Engineer: The target is a CheW-like domain-containing protein from Desulfuromonadales, possibly a single domain of it: MEQLLTFCLGGELYGLEIAHIQEVVEAPPLYTIPRAPAAMPGALNFHGSILPVLDLAAFLDFAPGKRDARVLVLSPAVAHLALAVTALRGVVPFAPESLLPTREEQTRESCIRAVLTQGREMINLLDLKTLLGRLESL

The starting design is a 90-residue minibinder: NVMRRVDAIVEDFERKAAATGGDPEAIRRLQREHGERILAIMENERDPRIFFRIVRRTASIFSNPEMLQALIDFLESATRRAEEEERRNQ

The two are predicted to dock like this:
């Protein structure tokens, strides 16, 4: 059974496969970028490397709100990048057959590649490929 | 196009670093040389989204302690200049 790290963006629940996350860093100091928009709160020093931080809620155009102090460092096989979210929740196991895939056009628009229902909660599975593609097109 | 210039510098660094056979001193020298060129580009960049892309693209150049400190010093100096510009415009 695979696992998701779940988190909120705004009032919506998202998940990301644990395999894509190298580490969750507690309240790291961030180096500011001058004139940066809310989506770019800064960069962190991760074991001697400077990694940019992307505020997912701001980047995906959610209303302004709180940002969790914890930061999700992605596996270097995925990207040299860290993600900030509205609020971290927890780890949820899931069976791959329980995913409701999103159509490719919808994935491109939303960065959601599938939806998972766990009890009363609906979890939007983040599509990192689409997210990173948007980031590189800036 | 600033990203084309940055990509060319990183690609040149990667080729030359591979040619060293992993010699740490040669790699540090290459990081210094290429990092200075990147910092010069970043000094003239005022769009924070492009700035973010450059930092992301150049991680391998800034991975040693000397270059990491140079990047941090640059970020602090650039922040101070932006604050001074805002104060002067008030």
């Amino acid at each position: 059974m695979e696992q998701l790290l779940t988190f909120c963006l705004g009032g919506e629940l998202y998940g990301l496969e644990i395999a894509h996350i190298q580490e969750v860093v507690e309240a790291p100091p961030l180096y500011t970028i001058p004139r940066a928009p809310a989506a770019m709160p800064g960069a962190l020093n991760f074991h001697g490397s400077i990694l940019p931080v992307l505020d997912l809620a701001a980047f995906l155009d959610f209303a302004p709100g709180k940002r969790d102090a914890r930061v999700l460092v992605l596996s270097p096989a995925v990207a040299h990048l860290a993600l900030a979210v509205t609020a971290l929740r927890g780890v949820v196991p899931f069976a791959p057959e329980s995913l409701l895939p999103t159509r490719e056009e919808q994935t491109r628009e939303s960065c959601i590649r599938a939806v998972l229902t766990q009890g009363r909660e609906m979890i939007n599975l983040l599509d990192l490929k689409t997210l990173l593609g948007r980031l590189e097109s800036l | 196009n600033v990203m084309r210039r940055v990509d060319a510098i990183v690609e040149d660094f990667e080729r030359k670093a591979a040619a060293t056979g992993g010699d740490p001193e040669a790699i540090r020298r290459l990081q210094r040389e290429h990092g200075e060129r990147i910092l010069a580009i970043m000094e003239n960049e005022r769009d924070p989204r492009i700035f973010f892309r450059i930092v992301r693209r150049t991680a391998s150049i800034f991975s040693n302690p000397e270059m990491l400190q140079a990047l941090i010093d640059f970020l602090e100096s650039a922040t101070r200049r932006a604050e001074e510009e805002e104060r002067r415009n008030q």

How does it sit?

Analyst: All structures and outcomes here are computed predictions, untested by experiment. Binder helix 3 lies against a largely hydrophobic surface that includes target I33, M40, P52 and L135. Helix 4 meets target I50 and the target loop from Y31 to R35.

Engineer: The first round is F52G. Binder F52 rests against target M40, P52, L81 and L135. Is this a gain-of-affinity substitution?

Analyst: No, it reduces predicted affinity. No reliable bound pose emerges, but removing the ring probably leaves that hydrophobic patch unfilled.

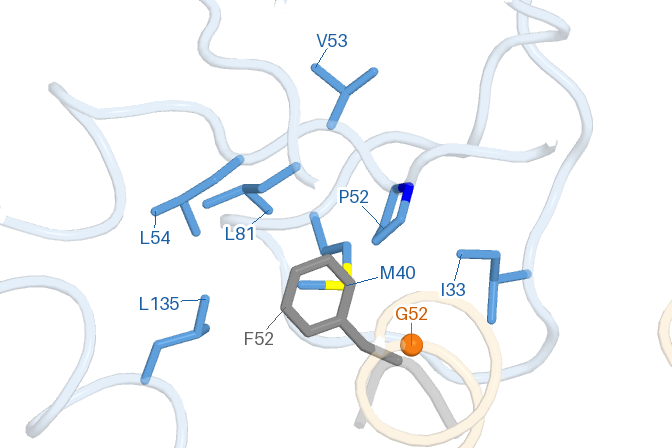
F52G near target M40, P52, L81 and L135, with the old side chain gray, the new one orange and target residues blue. These views use one predicted model apiece and draw its polar contacts as dashes; only those that persist from model to model count as bonds in the text.

Engineer: Binder R46 sits near another positive charge, target R35. How does R46Q change affinity?

Analyst: It probably leaves it unchanged, by the prediction. Glutamine replaces the repulsion with a hydrogen bond to target R35, apparently to little effect. R46 stays.

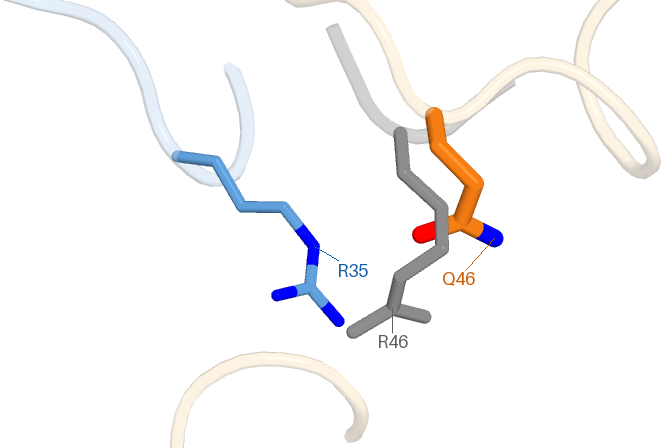
R46Q beside target R35.

Engineer: Binder A78 touches target P34. What is the net effect of A78V?

Analyst: A net loss in predicted binding. The variant cannot be placed with confidence; branched valine may be too bulky so near the proline.

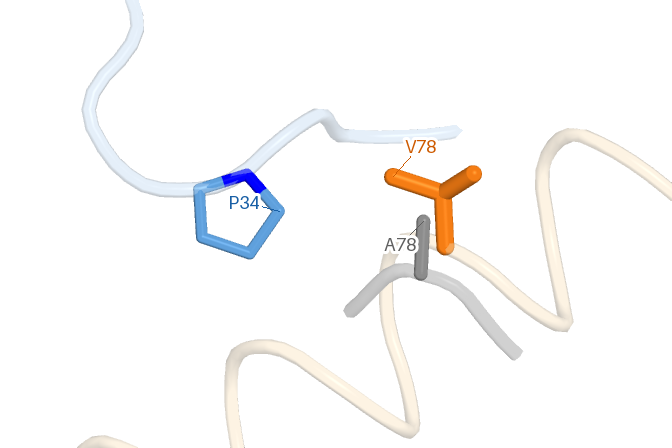
A78V beside target P34.

Engineer: F52Y returns to the ring on the patch around target M40. Claim: this variant and the best design so far bind about equally. True or false?

Analyst: True, as modelled. Tyrosine contacts target I33, M40, P52 and V53 and hydrogen-bonds to the backbone of target G42 and V53, but leaves target L81 and L135. The gains and losses may cancel, and F52 stays.

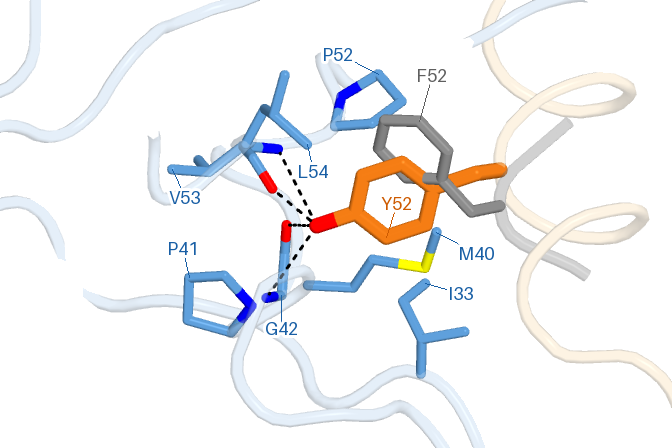
F52Y among target I33, M40, G42, P52 and V53.

Engineer: F52V+L75H changes that same ring along with binder L75, which grazes target Y31 and T32. Is binding up, down or flat?

Analyst: Down, in the prediction, with no dependable pose. Losing the ring or placing a polar histidine at the interface could each hurt, and this round cannot separate them.

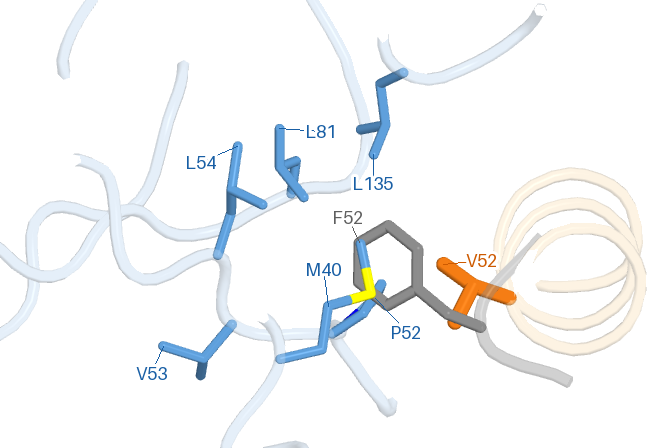
F52V among target M40, P52, L81 and L135.

Engineer: Binder L68 lies against target G48 and I50. Is L68F good or bad news for binding?

Analyst: Neither, as computed. Phenylalanine touches target N45 and I50, and a few contacts form elsewhere while binder F52 loses target L135. This looks like an even trade, so the starting design stands.

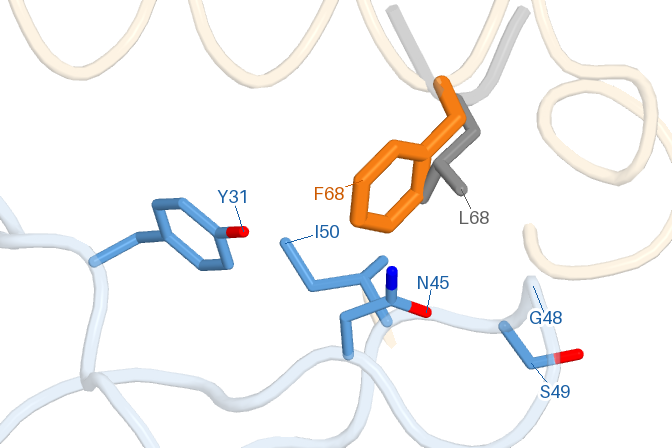
L68F near target N45, G48 and I50.

Engineer: L75A shortens the leucine that brushes target Y31 and T32. Does it gain affinity?

Analyst: No, predicted affinity falls, and the pose is uncertain. Such light contacts don't explain the loss; leucine may help hold helix 4 in position.

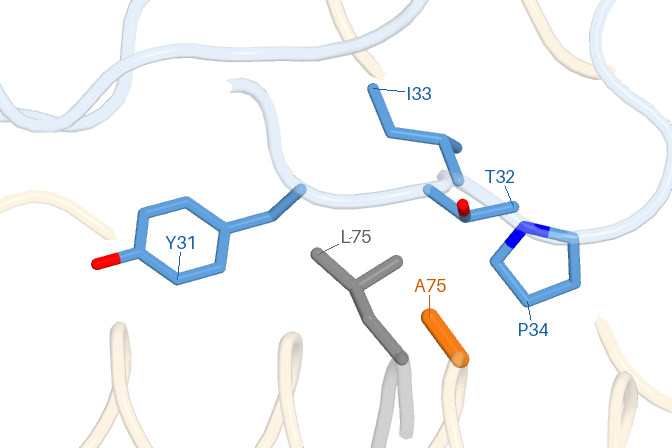
L75A near target Y31, T32, I33 and P34.

Engineer: Binder T79 hydrogen-bonds to target T32. How does T79N change affinity?

Analyst: It is predicted to raise it. Asparagine bonds to both the side chain and backbone of target T32 and touches target P34, so its amide seems a better match for this loop. Binder F52 also reaches target L54, and binder R53 meets target E136. T79N is carried forward.

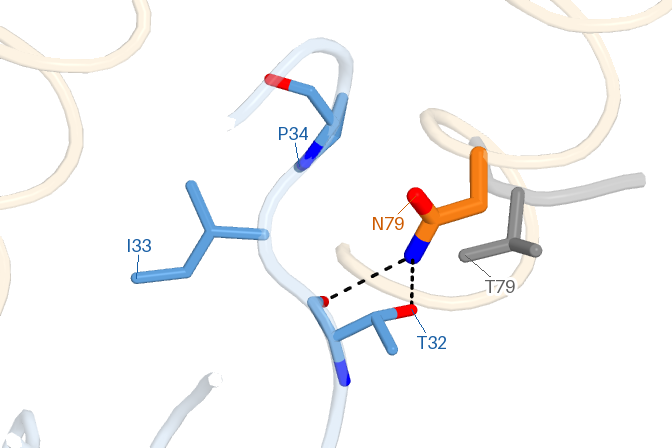
T79N beside target T32, I33 and P34.

Engineer: Binder P48 nestles against target R35, A36 and P37, and binder R49 against target M40 and L138. What is the net effect of P48M+R49Y?

Analyst: A large net loss in predicted binding, with no trustworthy pose. Proline may set the start of helix 3, and tyrosine may fit poorly where flexible arginine lay. Neither substitution can be blamed individually, and both are dropped.

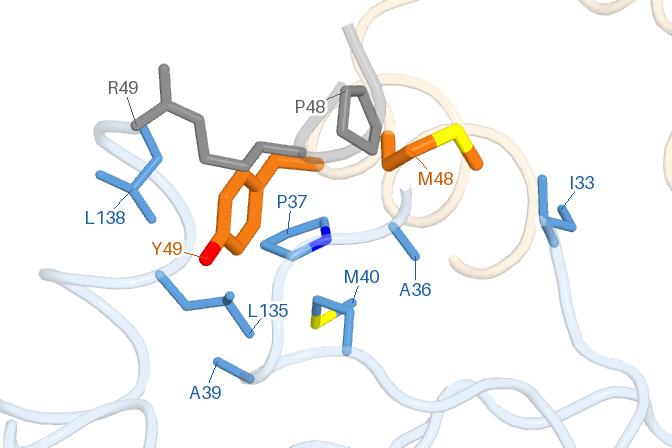
P48M+R49Y near target A36, P37, M40 and L138.

Engineer: Binder V55 touches target P52. Claim: the V55I variant and the best design so far bind about equally. True or false?

Analyst: False; the variant is predicted to bind far better. Isoleucine keeps target P52 and reaches target I33, probably filling a hydrophobic gap with its extra carbon. Binder N79 loses its side-chain bond to target T32 in this model, yet V55I is kept.

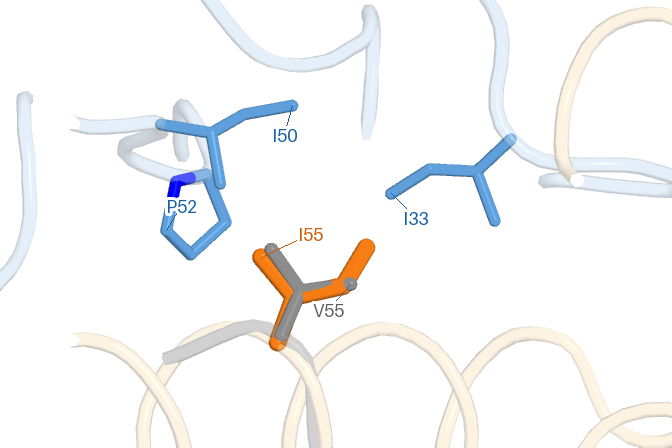
V55I among target I33, I50 and P52.

Engineer: L68A trims the leucine lying on target G48 and I50. Up, down or flat?

Analyst: Up, as modelled. Alanine still touches target I50, as binder I72 now does. Backbone hydrogen bonds form between binder F62 and target I50, and between binder N64 and target G48. A large side chain is tolerated here, but a small one may let the backbones approach. L68A joins the design.

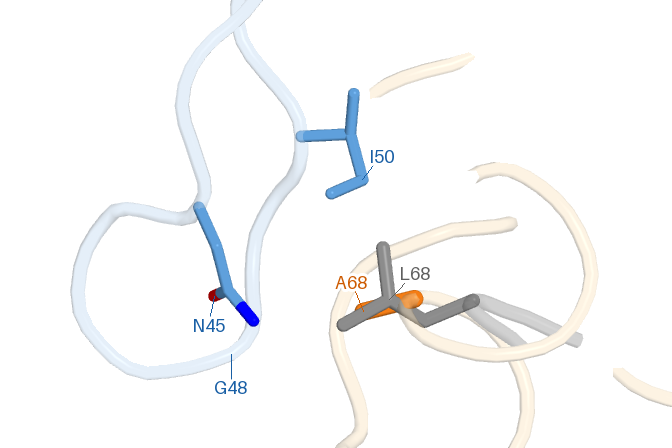
L68A near target N45, G48 and I50.

Engineer: Binder F51 contacts target I33 and P34, while binder R56 lies on target P52 and forms a salt bridge with target E136. Is F51L+R56G good or bad news?

Analyst: Good news for predicted binding, and both are kept. Leucine holds the same partners, glycine only skims target P52 and H80, and binder R53 settles against target E136. The salt bridge and binder N64's backbone bond disappear, so the contacts don't readily explain the gain. Less bulk may seat helix 3 better, but the credit belongs to the pair.

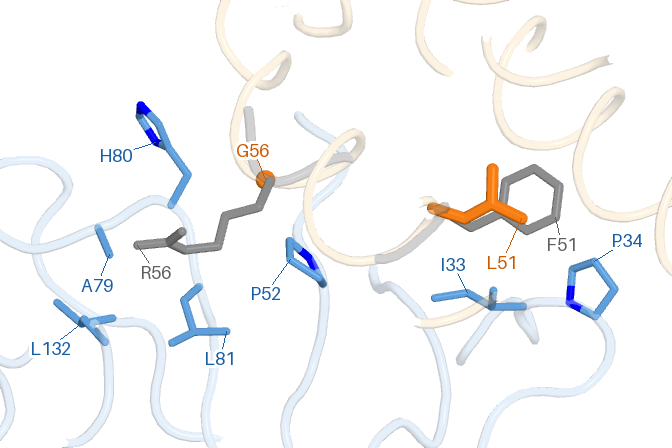
F51L+R56G near target I33, P34, P52 and H80.

Engineer: Binder R53 leans on target E136 and hydrogen-bonds to the backbone of target E136 and L138. Is R53H a gain-of-affinity substitution?

Analyst: No, computed affinity is about the same. Histidine touches target L135 and bonds to its backbone instead. Binder R57 gains a salt bridge with target E136 while binder R49 loses target L138, plausibly balancing out. R53 stays.

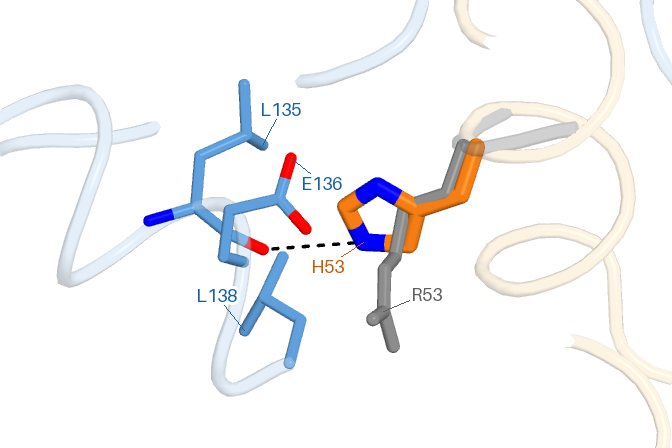
R53H beside target L135, E136 and L138.

Engineer: R46D reverses the binder's positive charge near target R35. How does it change affinity?

Analyst: It is expected to leave it about unchanged. Aspartate forms a salt bridge with target R35, but as with glutamine, better pairing brings no clear benefit, perhaps because water screens the site. R46 remains.

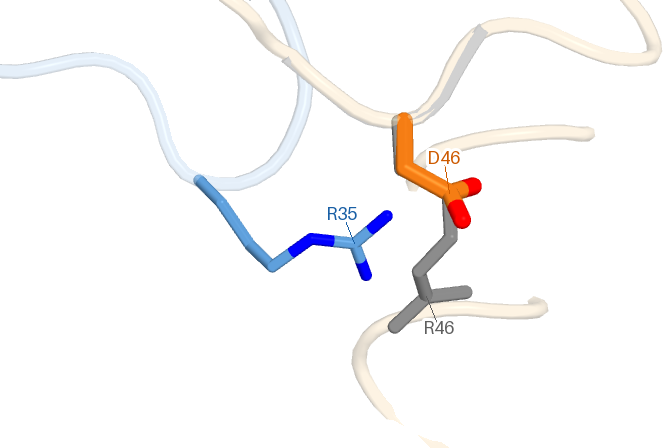
R46D beside target R35.

Engineer: Binder F52 now contacts target I33, M40, P52, V53, L54, L81 and L135. What is the net effect of F52I?

Analyst: A large net loss in modelled binding. Isoleucine retains only target I33, M40 and P52, and binder N79 loses the side-chain bond to target T32 that it had regained. Since tyrosine is tolerated and glycine is not, this patch seems to need the reach of an aromatic ring. F52 stays.

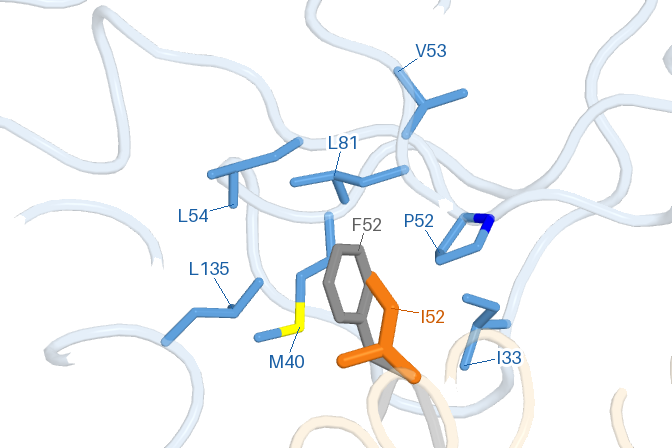
F52I among target I33, M40, P52, V53, L54, L81 and L135.

Engineer: Binder A82 touches target R35. Claim: the A82W variant and the best design so far bind about equally. True or false?

Analyst: True, in the prediction. Tryptophan covers target P34 as well as R35, but binder E85 loses its salt bridge to that arginine, which may offset the added contact. A82 stays.

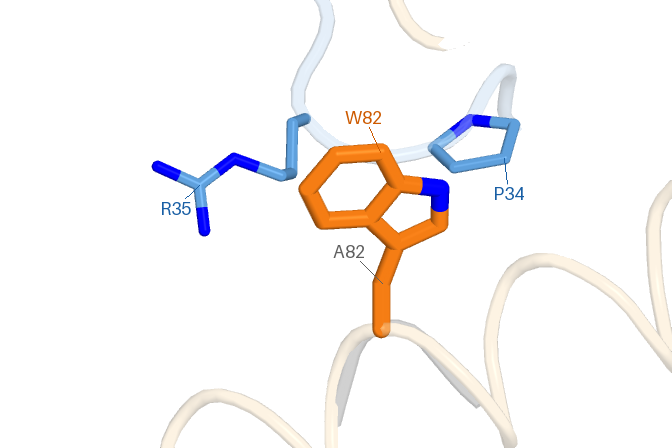
A82W beside target P34 and R35.

Engineer: Which variant ranks highest overall?

Analyst: The one carrying F51L+V55I+R56G+L68A+T79N. It has a confidently modelled interface and is predicted to bind far better than the start: NVMRRVDAIVEDFERKAAATGGDPEAIRRLQREHGERILAIMENERDPRILFRIIGRTASIFSNPEMAQALIDFLESANRRAEEEERRNQ

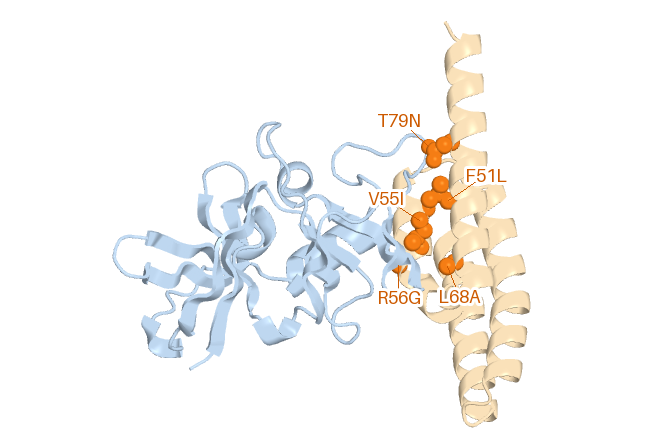
The final complex, with the target pale blue, the binder pale orange and side chains that differ from the start as orange spheres.

Engineer: What does this target want from a binder?

Analyst: The predictions favor a hydrophobic center on helix 3: an aromatic ring at binder position 52 for the patch around target M40 and P52, and isoleucine at 55 against target I33, I50 and P52. Binder L51 and G56 are favored as a pair.

On helix 4, they favor alanine at 68, where binder F62 can then pair with the backbone of target I50. Along the target's T32 to P34 loop, they favor leucine at binder position 75, a small alanine at 78 and a hydrogen-bonding asparagine at 79.

They argue against removing the ring at binder position 52, trimming 75 to alanine, enlarging 78 to valine, or introducing P48M+R49Y. Charge matching at 46, histidine at 53 and added bulk at 82 make little predicted difference, even though each creates new contacts.